Substitutions in a nanobody against a Vibrio DUF3892 domain-containing protein

The target is a DUF3892 domain-containing protein from Vibrio: MKVATCVKKDEKGNITNIGFNNNKMTVTYGVAMLMTENGETNLEISETKDGKRYLRQKGDESLSNNLDNLPICS

The starting nanobody, numbered sequentially along its chain: QVQLQESGGGLVQAGGSLRLSCAASERISNIEVMGWFRQAPGREREFLAQIVWSDGSTYYAESVKDRTTISRDNAKNTVYLEMNNLNADDTGIYFCAAAVVYPNRGNSAQLYWGQGTQVTVSS

All structures and binding effects here are computed, not measured.

1. Binder Glu32 in CDR1 hydrogen-bonds to target Thr28 and the Gly30 backbone, while its neighbour Val33 rests on target Gly30, Val31 and Leu34. Are E32K and V33A predicted to help, hurt or be neutral? They hurt, and the starting design remains the running best. No reliable pose emerges. Reversing a charge or shrinking a hydrophobic side chain could each be responsible.

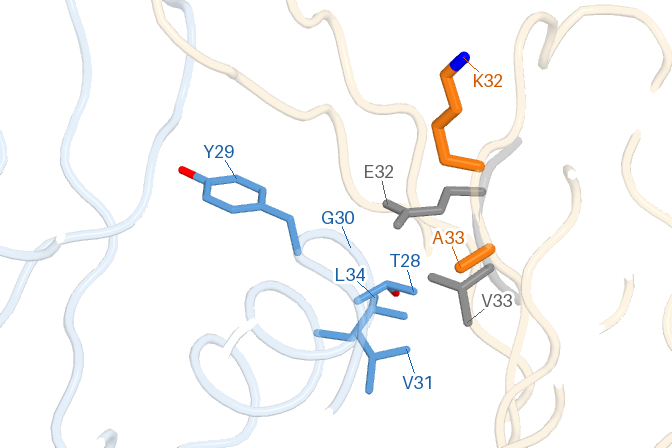
E32K and V33A near target Thr28, Gly30, Val31 and Leu34, with old side chains gray, new ones orange and target residues blue. These views use one predicted model apiece and draw its polar contacts as dashes; only those that persist from model to model count as bonds in the text.

2. Binder Asn107 in CDR3 lies against target Asn14, Ile15 and Tyr29, hydrogen-bonding to the Ile15 backbone and, through its own backbone, to Tyr29. Does N107L make the binder less effective? Yes, it is predicted to be less effective, and its placement becomes uncertain. Leucine's side chain cannot hydrogen-bond, which may suit this partly polar site poorly.

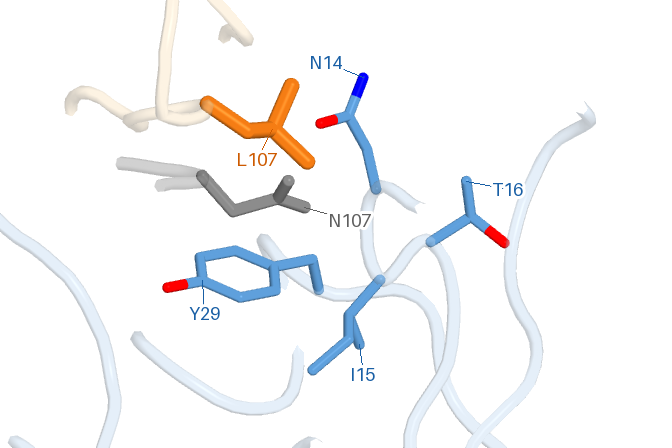
N107L near target Asn14, Ile15 and Tyr29.

3. In CDR3, binder Ala99 touches target Leu34, and binder Ser108 touches target Lys52 and Arg53. What do A99S and S108G do to complex formation? It is predicted to be disfavoured, with no dependable pose. A hydroxyl beside leucine or a more flexible loop might be the cause, but the two cannot be separated.

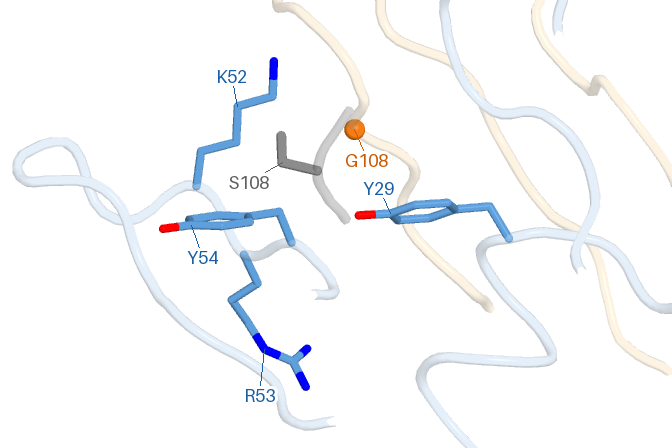
S108G near target Lys52 and Arg53.

4. Binder Val33 and Ala99 both meet target Leu34, while binder Ala109 rests on target Met33 and forms a backbone-to-backbone hydrogen bond with target Arg53. Do V33W, A99I and A109E help, hurt or change nothing? They are predicted to hurt. The binder cannot be placed with confidence, perhaps because three larger side chains crowd the target's helical face.

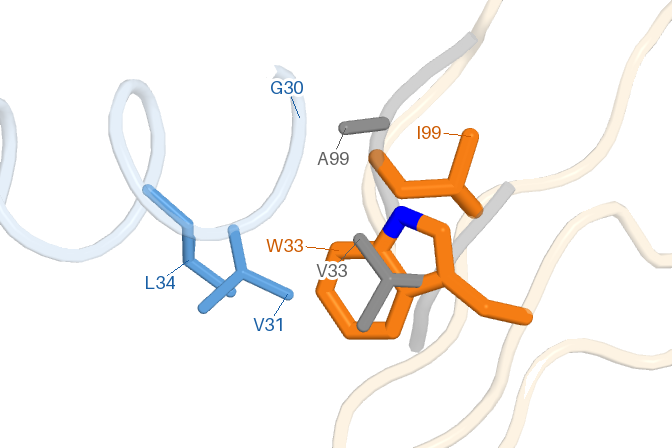
V33W and A99I near target Gly30, Val31 and Leu34.

5. Binder Ser108 sits against target Lys52 and Arg53. Does S108R leave the binder less effective? Yes, according to the prediction, which offers no trustworthy pose. A long, positive side chain beside two positive target residues probably brings repulsion or crowding.

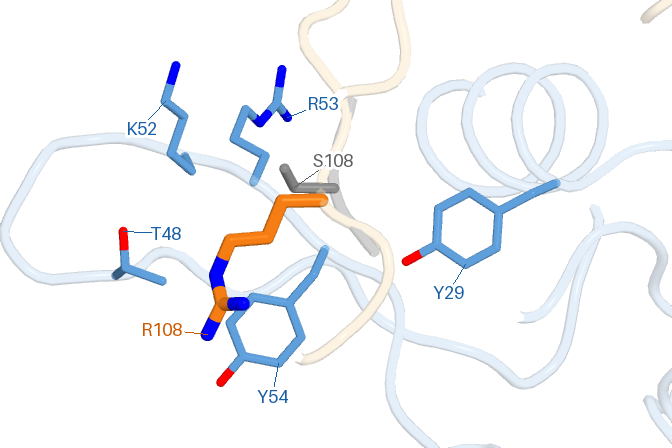
S108R near target Lys52 and Arg53.

6. Binder Glu32 hydrogen-bonds to target Thr28 and Gly30, and the backbone of binder Pro103 in CDR3 bonds to target Asn14. How do E32D and P103R affect complex formation? It is predicted to be favoured, and this candidate becomes the running best. Asp32 has no steady target contact and Arg103 only grazes Asn14. Elsewhere, binder Arg45 gains a hydrogen bond to target Asn38, and binder Phe47 and Ala97 reach target Met35 and Leu34, while Asn107 leaves target Asn14. The benefit may come from this resettling of the interface.

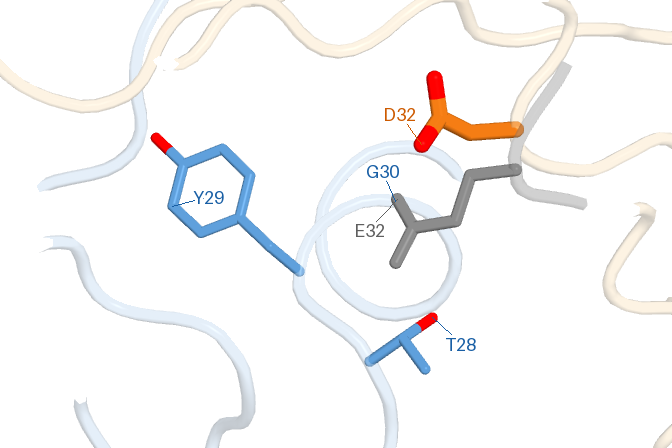
E32D near target Thr28 and Gly30.

7. Binder Val52 in CDR2 brushes target Thr28, binder Asn104 in CDR3 has no lasting target contact, and binder Ser108 now leans on target Lys52. Are V52T, N104D and S108T helpful, harmful or neutral? They are predicted to help greatly, and all are carried forward. Thr52 and Asp104 remain marginal, while Thr108 touches both Lys52 and Arg53, although binder Arg45 loses its bonds to target Asn38. Threonine's extra methyl may improve packing, and aspartate may complement the target's positive residues from a distance, but no substitution can be credited alone.

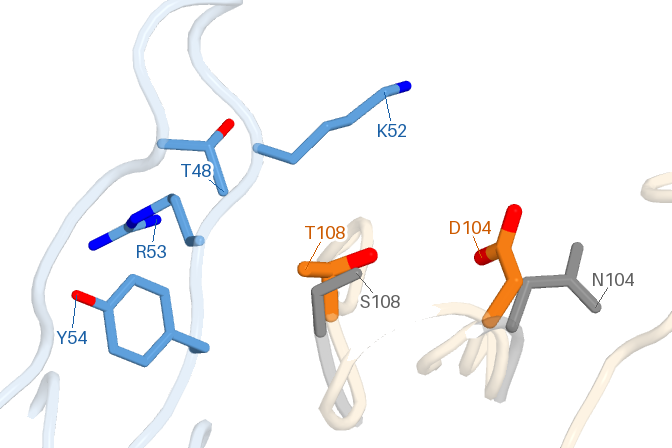
S108T and N104D near target Lys52 and Arg53.

8. Binder Leu111 in CDR3 nestles against target Met33 and Leu34. Is the binder less effective with L111M? Yes, it is predicted to be much less effective. Methionine keeps both contacts and adds target Arg53, so the contacts do not explain the drop. Leucine's particular branched shape may matter.

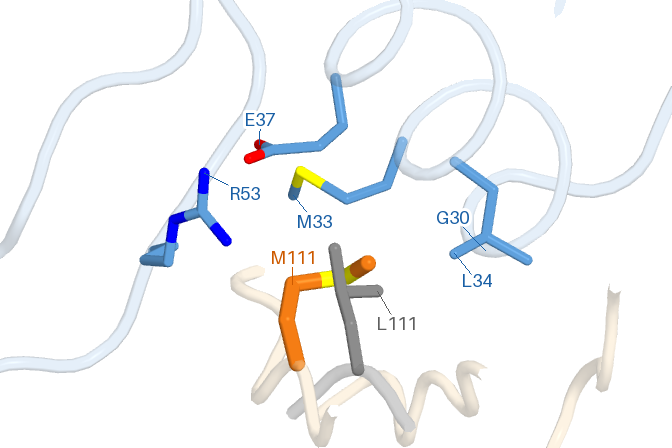
L111M near target Met33, Leu34 and Arg53.

9. Binder Tyr59 in CDR2 lies along target Met25, Thr26 and Val27 and hydrogen-bonds to the Lys24 and Thr26 backbones, while binder Arg103 touches target Asn14. What do Y59F and R103N mean for complex formation? It is predicted to be favoured, giving a new running best. Phe59 gives up the hydrogen bonds but stays on Met25 and Val27, and Asn103 stays on Asn14. The ring may be what this hydrophobic strand surface needs, though either substitution could supply the gain.

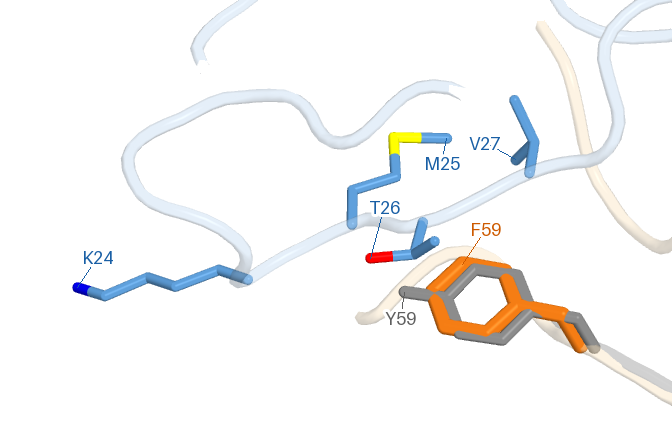
Y59F near target Lys24, Met25, Thr26 and Val27.

10. Binder Leu111 still covers target Met33 and Leu34. Does L111K help, hurt or make no difference? It is predicted to hurt badly. Lysine keeps those contacts and forms a salt bridge with target Glu37, but also comes close to the positive target Arg53. Repulsion and the loss of leucine's hydrophobic fit probably outweigh the salt bridge.

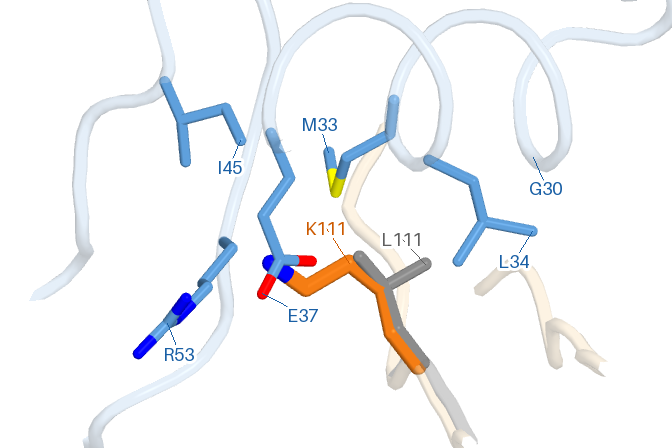
L111K near target Met33, Leu34, Glu37 and Arg53.

11. Binder Asn107 touches and hydrogen-bonds to target Ile15 and Tyr29. Does N107T render the binder less effective? No, it is predicted to be more effective, and the substitution is kept. Thr107 lets go of Ile15 but retains its packing and backbone bond with Tyr29. Binder Ala109 now reaches Tyr29 too, Leu111 reaches target Glu37, and Arg45 bonds to target Asn38 again, while Val33 and Val101 lose target Gly30 and Tyr29, respectively. Since leucine fared worse here, a compact polar side chain seems to matter more than the Ile15 bond.

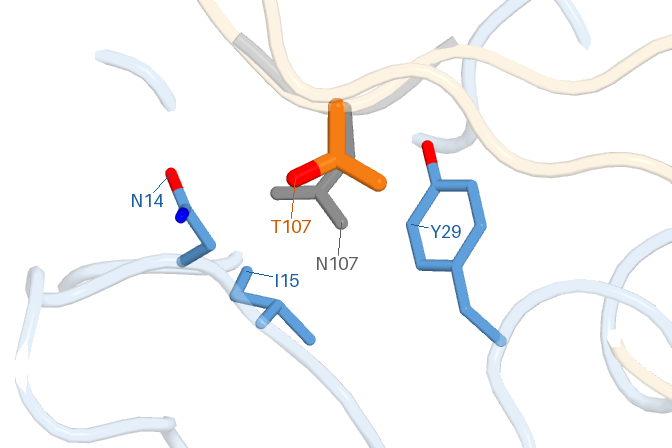
N107T near target Asn14, Ile15 and Tyr29.

12. Binder Ala109 touches target Tyr29 and Met33 and pairs its backbone with that of target Arg53. How does complex formation respond to A109G? It is predicted to be strongly disfavoured. The backbone bond survives, but both packing contacts vanish, and binder Gln50 loses its bond to target Thr28, despite some new contacts elsewhere. Alanine's methyl probably fills a small hydrophobic space and steadies the loop.

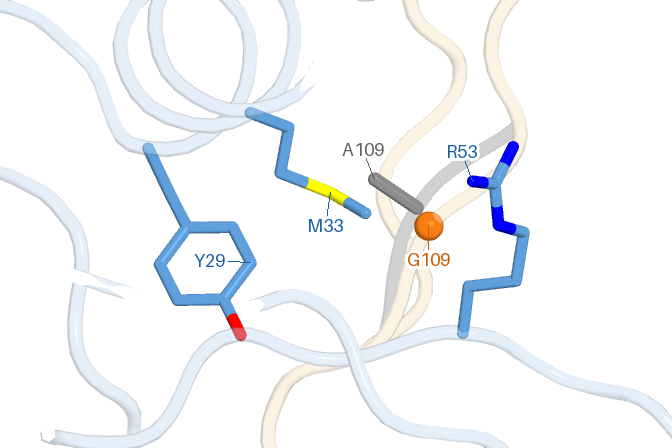
A109G near target Tyr29, Met33 and Arg53.

13. Binder Asp32 skims target Thr28, Ala97 in CDR3 touches target Leu34, and Leu111 meets target Met33, Leu34 and Glu37. Are D32N, A97P and L111F a help, a hindrance or neither? They are predicted to be a major hindrance, leaving no credible pose. Proline may distort the base of CDR3, or phenylalanine may be too bulky, but neither is tested alone.

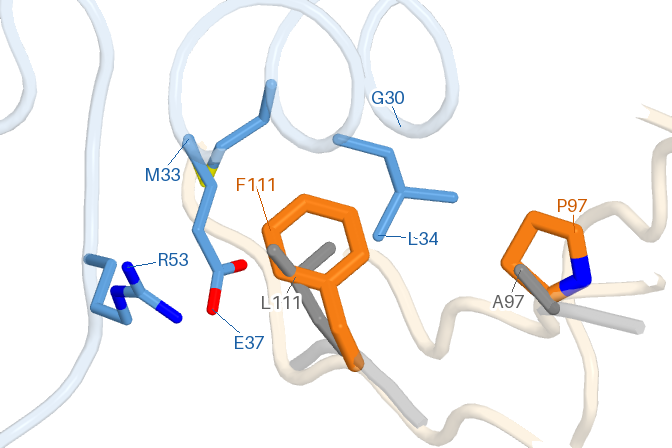
L111F and A97P near target Met33, Leu34 and Glu37.

14. Binder Val33 now rests on target Thr28 and Val31. Does V33P make the binder less effective? Yes, it is predicted to be less effective. Proline keeps both contacts and adds target Gly30, but binder Phe47 loses target Val27 and Leu111 loses target Glu37. Its rigid backbone may shift how the binder sits.

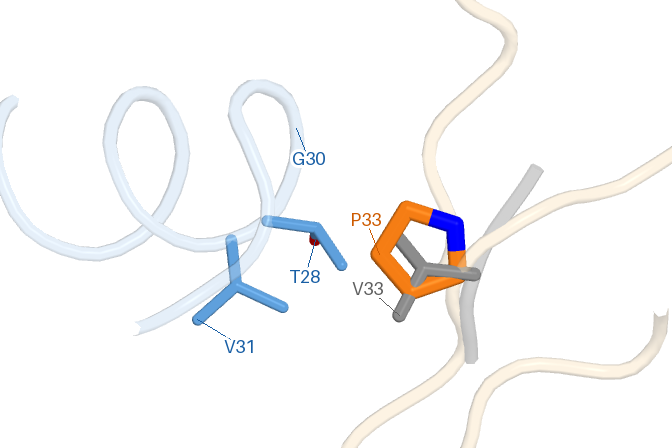
V33P near target Thr28, Gly30 and Val31.

15. Binder Phe59 covers target Met25 and Val27, Thr107 holds target Tyr29, and Leu111 meets target Met33, Leu34 and Glu37. What happens to complex formation with F59L, T107I and L111F? It is predicted to be heavily disfavoured, and the binding arrangement is unresolved. Losing the ring at 59, the hydroxyl at 107 or leucine's shape at 111 could each contribute.

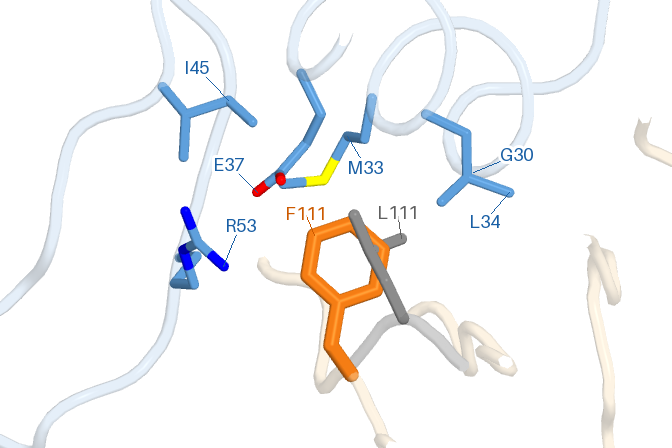
L111F near target Met33, Leu34 and Glu37.

16. Binder Gln50 in CDR2 touches target Val27 and Val31 and hydrogen-bonds to the Thr28 backbone, while binder Thr108 touches target Lys52 and Arg53. Do Q50L and T108E help, hurt or leave things unchanged? They are predicted to hurt considerably. Leu50 trades glutamine's contacts for target Met35, and Glu108 keeps only Lys52, without a salt bridge. Binder Asp32 gains bonds to target Thr28 and Gly30, but other packing is lost. Either the missing glutamine bond or a poor fit for glutamate may be responsible.

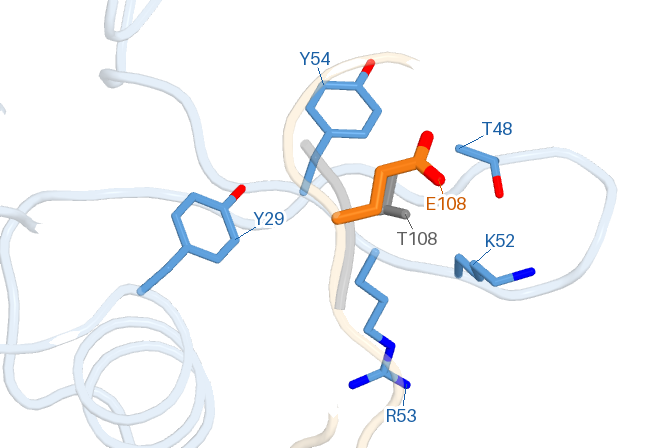
T108E near target Lys52 and Arg53.

17. Binder Asp32 only grazes target Thr28, while Leu111 lies on target Met33, Leu34 and Glu37. Do D32E and L111I render the binder less effective? Yes, far less in the prediction. Glu32 just brushes target Gly30, Ile111 loses Glu37, and binder Gln50 loses its bond to Thr28. Isoleucine's different branching may unsettle the fit, though the glutamate could share the blame.

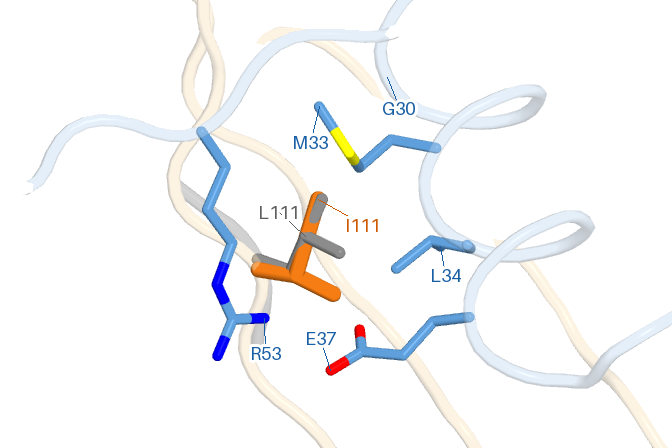
L111I near target Met33, Leu34 and Glu37.

The overall best is candidate 11, carrying E32D, V52T, Y59F, P103N, N104D, N107T and S108T. It has a confidently modelled interface and is predicted to bind far better than the starting design: QVQLQESGGGLVQAGGSLRLSCAASERISNIDVMGWFRQAPGREREFLAQITWSDGSTFYAESVKDRTTISRDNAKNTVYLEMNNLNADDTGIYFCAAAVVYNDRGTTAQLYWGQGTQVTVSS

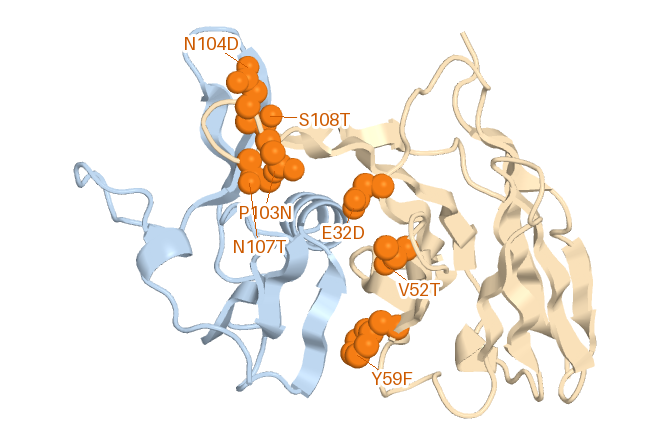
The whole final complex, with the target pale blue, the binder pale orange and side chains that differ from the start as orange spheres.

The predictions favor a binder that covers the target's helical face from Tyr29 to Asn38 with closely fitting side chains. Binder Leu111 on target Met33 and Leu34, and Ala109 on target Tyr29 and Met33, have the clearest support, and the backbone of 109 pairs with target Arg53. Binder Val33, Ala97 and Ala99 add compact packing, while framework Phe37, Arg45, Phe47 and Trp113 extend the interface toward target Met35, Glu37, Asn38 and Glu40. Small polar residues are favored at binder 107, beside target Tyr29, and apparently at 108, beside target Lys52 and Arg53. On the target's strand, the best design sets Phe59 against Met25 and Val27 and bonds Gln50 to the Thr28 backbone, though neither position is varied alone.

The predictions argue against replacing binder Leu111, and against glycine at 109, proline at 33, leucine at 107 and arginine at 108. An added contact, even a salt bridge, does not by itself improve predicted binding to this target.